# Reading a nanobody's interface with an SCP2 domain protein

The target is an SCP2 domain-containing protein from an unclassified Mycolicibacterium; the sequence shown may be just one domain.

Target sequence: MPAFTEPGELRRYVGAVFEHALADDDLGPKLSGLGIVLRMVTTDPDDQLTVDLTNKVVGTEDTTPNTTMHLSSETANGFWQGKVNIQAAMARRKVKVDGKLAPLMGLLPAARQLFPVYVDVLRGEGRTDLIVD

The binder is a nanobody, numbered sequentially along its chain rather than by an antibody scheme.

Starting sequence: QVQLVESGGGLVQPGGSLRLSCAASGSISKFLRVGWYRQAPGEQRESVASMLSTGFTNYADSVKGRFTISRDNAKNTVALQMNSLKPEDTAVYYCHAKRFKSGSLFDYWGQGTQVTVSS

The predicted pose of the binder on its target:
Amino acid sequence: MPAFTEPGELRRYVGAVFEHALADDDLGPKLSGLGIVLRMVTTDPDDQLTVDLTNKVVGTEDTTPNTTMHLSSETANGFWQGKVNIQAAMARRKVKVDGKLAPLMGLLPAARQLFPVYVDVLRGEGRTDLIVD
Amino acid sequence: QVQLVESGGGLVQPGGSLRLSCAASGSISKFLRVGWYRQAPGEQRESVASMLSTGFTNYADSVKGRFTISRDNAKNTVALQMNSLKPEDTAVYYCHAKRFKSGSLFDYWGQGTQVTVSS
């Protein structure tokens, strides 16, 4: 069952997570130091979000990414709640990564700290139906 | 540590209005979410209104169209405008904020302000 029902939800939820992460005095410099311009390309529905971690810009569609992730909205929703092992998902072709994989794996410790932020964004958006146990 | 202090509660007749204010000791621009909860005697605390850092608002069904949450980042305040008040709105109202900092989520609560709607 698709997690997101319309385009724009990726940016509203995941985009908000990155905005808070990049504004954090501890996490922001760590993220901006990775040299990543990440594009997340989702399906069900088709959507995308580009985050330039170096320049701390969320939703920069005109910037060329150096790393692209492909996944469904269901997989994205699960990942940001800590319910998806990224290596297992790649092996099962639920996640495909083009570009800088090793630096992207450097994002995982930061992503784990952000799982509660994602859940709280879902609560504030009234999307408690997306919260997985 | 962030401290939240509510003001503006009181006694009002049905159909009246009140404006609650919540002053924060730190910058509210860094809060993930701010909001108002209420608790009537013998009831569980319930969410009334919330606002994400993006400005997206969410309201309890019982107050939609009557209550409006707002914030002023320059003054570090969060407000709740309450119109068309009903006796069932009688409760202690609490300011709430949630902040992500250094890998953790923190919840901050005010001490509460009493709102009584009675003739």
């Amino acid at each position: 069952m698709p997690a997101f029902t319309e385009p724009g939800e990726l940016r509203r939820y995941v985009g908000a997570v990155f905005e808070h992460a990049l504004a954090d005095d501890d996490l922001g410099p760590k993220l901006s130091g990775l040299g990543i311009v990440l594009r997340m390309v989702t399906t069900d529905p088709d959507d995308q979000l580009t985050v330039d971690l170096t320049n701390k810009v969320v939703g920069t569609e005109d910037t060329t990414p150096n790393t692209t992730m492909h996944l469904s909205s269901e997989t994205a929703n699960g990942f940001w709640q800590g319910k998806v092992n990224i290596q297992a998902a790649m092996a099962r072709r639920k996640v495909k990564v083009d570009g800088k994989l090793a630096p992207l794996m450097g994002l995982l410790p930061a992503a784990r700290q952000l799982f509660p932020v994602y859940v709280d964004v879902l609560r504030g958006e009234g999307r408690t139906d997306l919260i997985v146990d | 540590q962030v401290q939240l202090v509510e003001s503006g509660g009181g006694l009002v007749q049905p159909g009246g209005s009140l404006r609650l204010s919540c002053a924060a000791s730190g910058s509210i621009s860094k809060f993930l979410r701010v909001g108002w909860y209420r608790q009537a005697p013998g009831e569980q605390r319930e969410s009334v209104a919330s606002m994400l850092s993006t400005g997206f608002t969410n309201y309890a069904d019982s107050v939609k169209g009557r209550f409006t949450i707002s914030r002023d980042n320059a003054k570090n305040t969060v407000a709740l405008q309450m119109n068309s008040l009903k006796p069932e709105d009688t409760a202690v109202y609490y300011c709430h904020a949630k902040r992500f900092k250094s890998g953790s989520l923190f919840d901050y609560w005010g001490q509460g302000t009493q709102v009584t709607v009675s003739s």

The site is mostly helical, spanning target residues R11 to L27 and Q113 to G126. It mixes nonpolar side chains (L114, P116, V117, V121) with H20 and acids (D24, D120, E125). All structures and outcomes here come from computed models of the complex, not from measurement.

## Candidate 1

Q: What does S53V do in the binder's CDR2?

A: Predicted affinity rises sharply. Serine hydrogen-bonded to target H20; valine instead rests against target A16 and E19, while binder L32 gains a backbone hydrogen bond to H20. Covering this helix face with a nonpolar group appears more valuable than the serine's bond. S53V is carried forward.

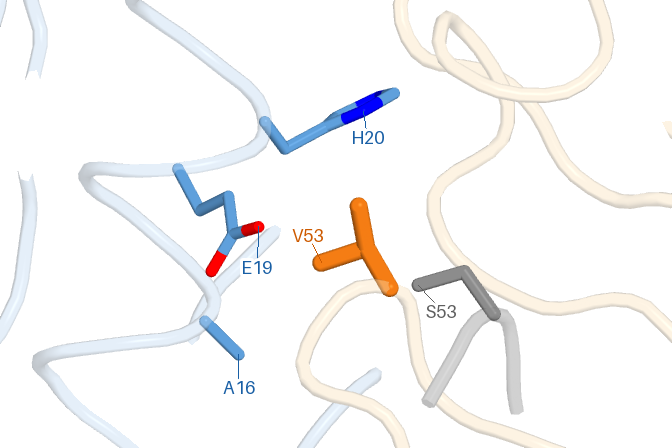
S53V near target A16, E19 and H20, with the old side chain gray, the new one orange and target residues blue. Here and below, any dashes link polar atoms that lie close in one sampled model; only those that persist from model to model count as bonds in the text.

## Candidate 2

Q: How does V53Q fare at the same position?

A: It ranks worse than the best design so far. Glutamine hydrogen-bonds to target H20 but gives up A16 and E19, and binder L32 loses its backbone bond. As with serine, a polar link to H20 seems a poor trade. Valine stays.

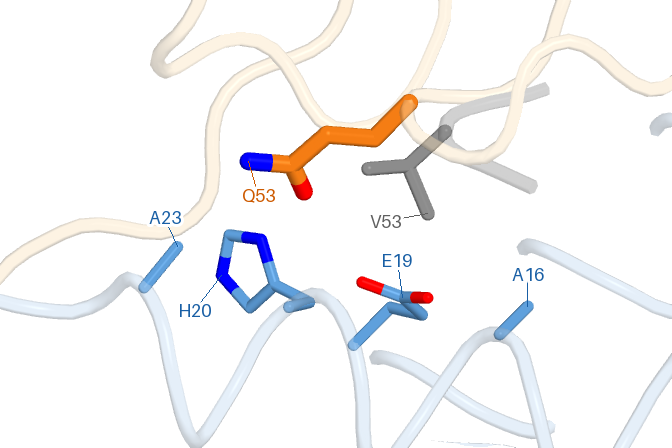
V53Q with target A16, E19, H20 and A23.

## Candidate 3

Q: What follows from L32G in CDR1?

A: The calculation strongly disfavors it. Leucine touched target H20, V117 and V121, bridging both stretches of the site. With glycine, no reliable binding arrangement emerges, probably because a nonpolar anchor is gone. Leucine stays.

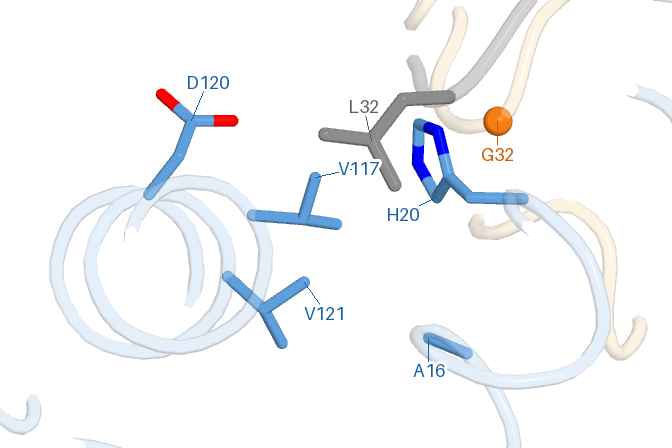
L32G with target A16, H20, V117, D120 and V121.

## Candidate 4

Q: And R99L in CDR3?

A: It underperforms badly in silico and is dropped. Arginine only grazed target H20 and D25, and leucine grazes H20. Nearby bonds rearrange, but these faint contacts do not explain so large a loss.

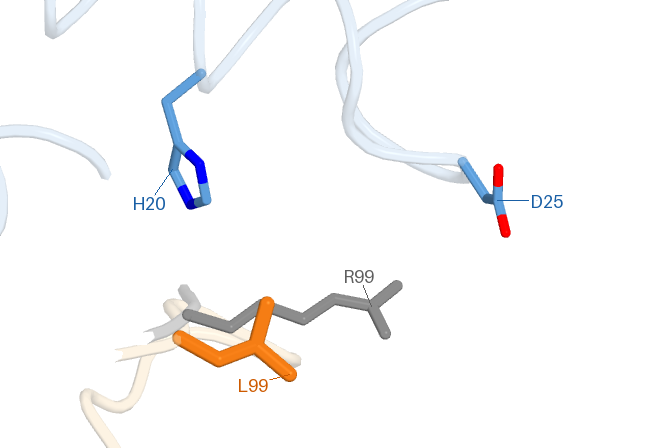
R99L with target H20 and D25.

## Candidate 5

Q: How does L32I compare?

A: Predicted affinity falls, so leucine remains. Isoleucine still touches target H20, V117 and V121 and adds A16, but the backbone bond to H20 disappears, and binder F100 leaves target L27 and L114. Branching closer to the backbone may alter the fit.

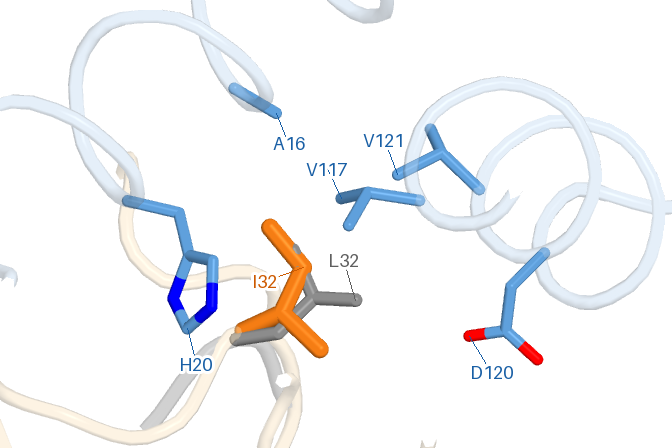
L32I with target A16, H20, V117, D120 and V121.

## Candidate 6

Q: What happens with V53A and T54E together in CDR2?

A: The pair ranks worse and is set aside. Alanine loses valine's contacts with target A16 and E19, glutamate trades threonine's A16 contact for a hydrogen bond to H20, and the binder shifts. Reduced helix coverage may be responsible, though neither change is tested alone.

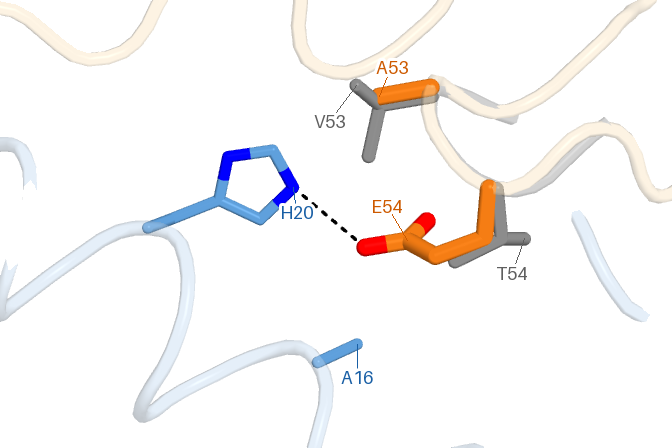
V53A and T54E with target A16 and H20, the old binder laid onto the new pose.

## Candidate 7

Q: What about R33V in CDR1 with V53S?

A: Predicted affinity falls steeply, and neither is kept. Arginine touched target G124 and formed a salt bridge with E125; valine makes no lasting contact. Serine returns to target H20. That reversal alone undoes candidate 1's large gain, so the cost of R33V is unclear.

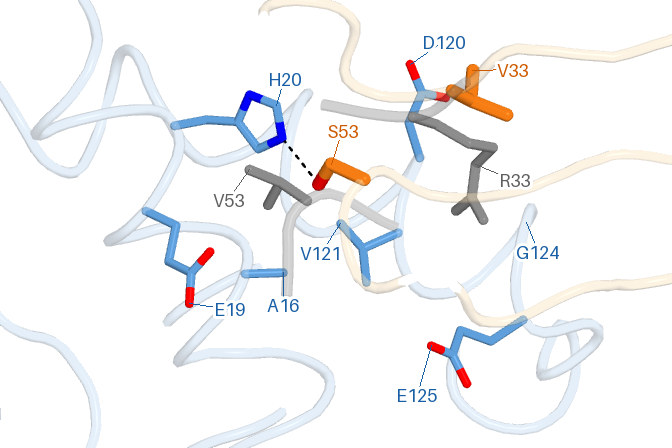
R33V and V53S with target A16, E19, H20, D120, V121, G124 and E125.

## Candidate 8

Q: How do L32K in CDR1 and F56Y in CDR2 perform?

A: They underperform heavily in silico, yielding no trustworthy pose, and are discarded. Lysine brings charge where leucine met target V117 and V121; tyrosine adds a hydroxyl to the ring that lay against target R12. Lysine is the likelier cause, but it is not isolated.

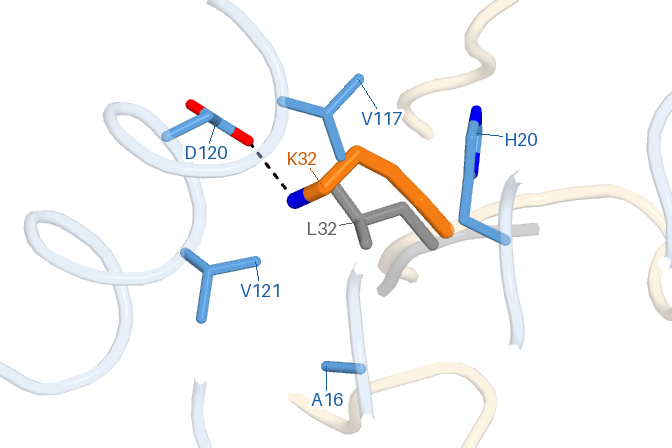
L32K with target A16, H20, V117, D120 and V121.

## Candidate 9

Q: What does pairing K30R with L32G do in CDR1?

A: The candidate ranks far worse, with no dependable pose, and is dropped. Binder K30 had a salt bridge with target D25 and a backbone bond to H20. Arginine preserves the charge, but L32G alone already gave this outcome, so little is learned about K30R.

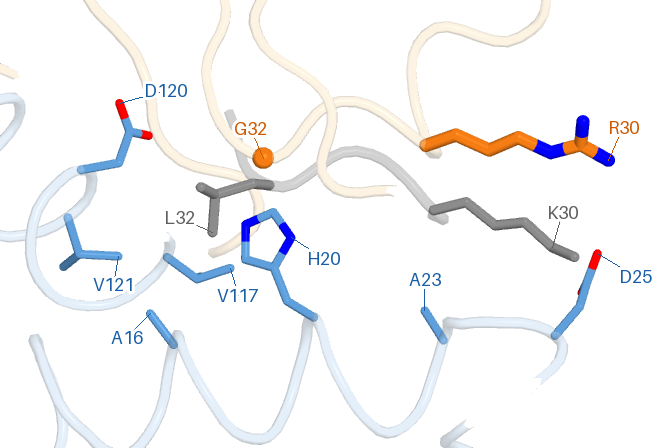
K30R and L32G with target A16, H20, A23, D25, V117, D120 and V121.

## Candidate 10

Q: How are S29F and F31Y received in CDR1?

A: Both together are strongly disfavored by the calculation and left behind. Binder S29 only brushed target A23, and F31 brushed H20, yet the model no longer places the binder reliably. Those contacts offer no explanation; added bulk might disturb the loop.

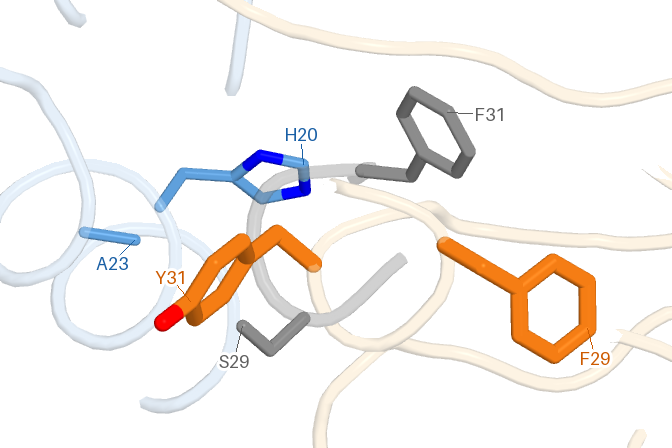
S29F and F31Y with target H20 and A23.

## Candidate 11

Q: What is the effect of L52Q in CDR2?

A: Predicted affinity falls a long way, and no convincing pose is found. Leucine lay against target A16, V121 and E125. Glutamine is similar in size but polar, suggesting that this spot needs a nonpolar side chain. Leucine stays.

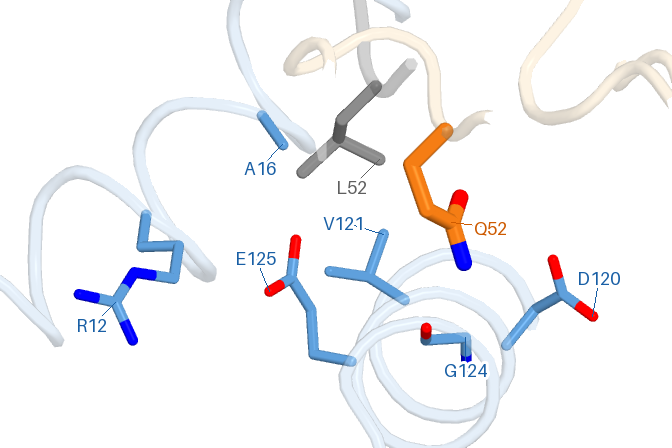
L52Q with target R12, A16, D120, V121, G124 and E125.

## Candidate 12

Q: What comes of N58R in CDR2 with K98R in CDR3?

A: The pair outperforms the best design so far in silico. Asparagine hydrogen-bonded to target E125; R58 lies along that residue and bonds to its backbone. R98 keeps lysine's salt bridge with target D120, although binder F100 loses L27, Q113 and L114. Long, positive side chains plausibly suit this acidic edge. Credit cannot be divided, and both are carried forward.

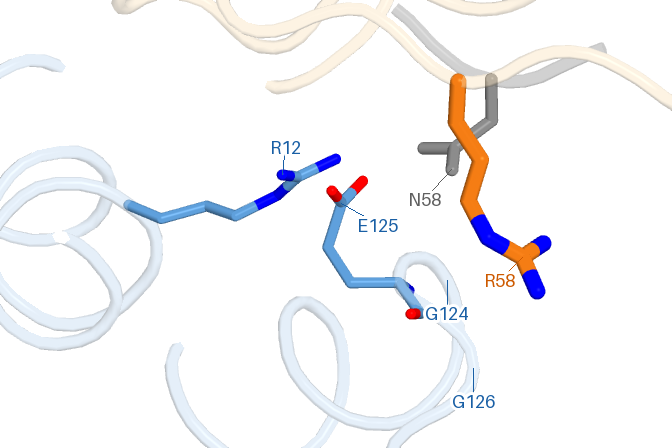
N58R with target R12, G124, E125 and G126.

## Candidate 13

Q: Where do F56N and R58Q, both in CDR2, leave the design?

A: It ranks much worse, so neither is adopted. Phenylalanine lay against target R11 and R12, whereas asparagine only skims R12 and E125. Glutamine keeps arginine's E125 contacts without its charge, and binder R33 loses its E125 salt bridge. Losing the ring is a plausible cause, but charge may matter too.

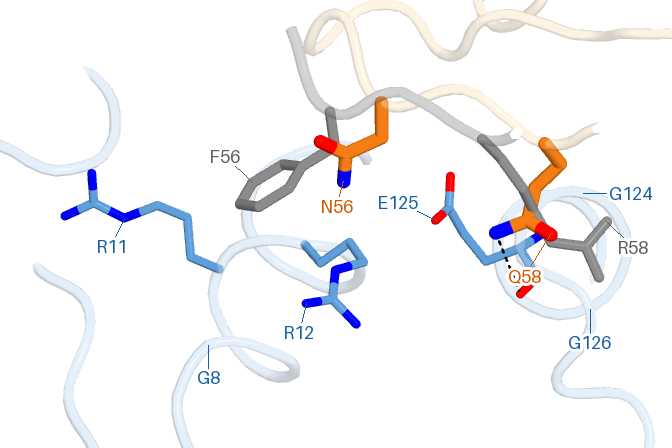
F56N and R58Q with target G8, R11, R12, G124, E125 and G126.

## Candidate 14

Q: What do S29T in CDR1 and T54Q in CDR2 bring?

A: The calculation favors them, and both are carried forward. Position 29 still only brushes target A23, though binder K30 gains a hydrogen bond to its backbone. Q54 keeps threonine's contacts with target G15, A16 and E19 and reaches the R12 backbone with a hydrogen bond. That longer reach may help, but the changes are not separated.

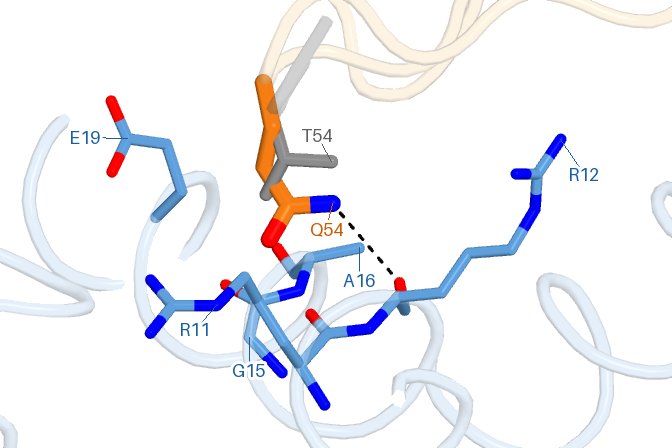
T54Q with target R11, R12, G15, A16 and E19.

## Candidate 15

Q: What does F56K do in CDR2?

A: Predicted affinity falls sharply, with no credible pose. Lysine replaces a ring that can lie flat against arginine with a positive charge beside target R11 and R12, probably adding repulsion. Phenylalanine stays.

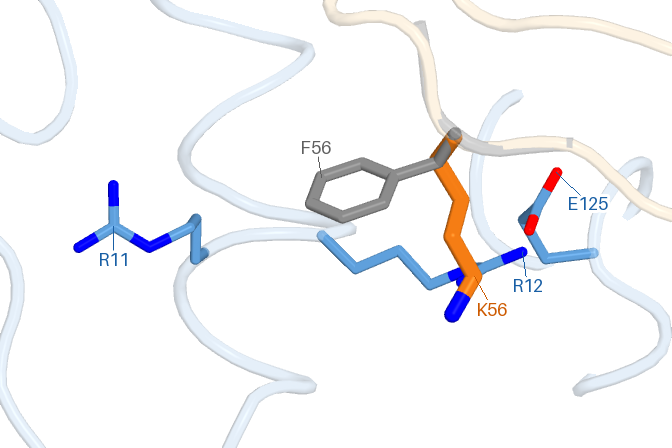
F56K with target R11, R12 and E125, the variant laid onto the earlier design's pose.

## The resulting design

Candidate 14 is the overall best, carrying S29T, S53V, T54Q, N58R and K98R. It ranks far better than the start, and its interface is predicted with confidence.

Final sequence: QVQLVESGGGLVQPGGSLRLSCAASGSITKFLRVGWYRQAPGEQRESVASMLVQGFTRYADSVKGRFTISRDNAKNTVALQMNSLKPEDTAVYYCHARRFKSGSLFDYWGQGTQVTVSS

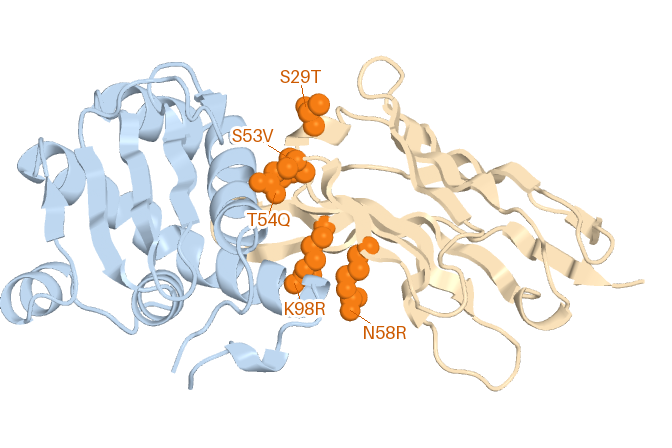
The final complex, with the target pale blue, the binder pale orange and side chains differing from the start as orange spheres.

## What this target wants from a binder

The predictions favor a nonpolar center: binder L32 against target H20, V117 and V121, L52 against A16 and V121, and V53 against A16 and E19. Binder F56 supplies a ring for target R11 and R12. Binder F100 and L105, never varied, cover target L114, V117 and P116.

Around this center, the favored design sets positive side chains beside target acids: binder K30 at D25, R33 and R98 at D120, and R58 at E125. Binder Q54 adds a hydrogen bond to the target's R12 backbone. These assignments are less certain, since none was varied alone.

The predictions argue against removing or reshaping the side chain of binder L32, polar residues at 52 or 53, lysine at 56, and enlarging 29 and 31 together. They also favor keeping R99, despite its faint contact with the target.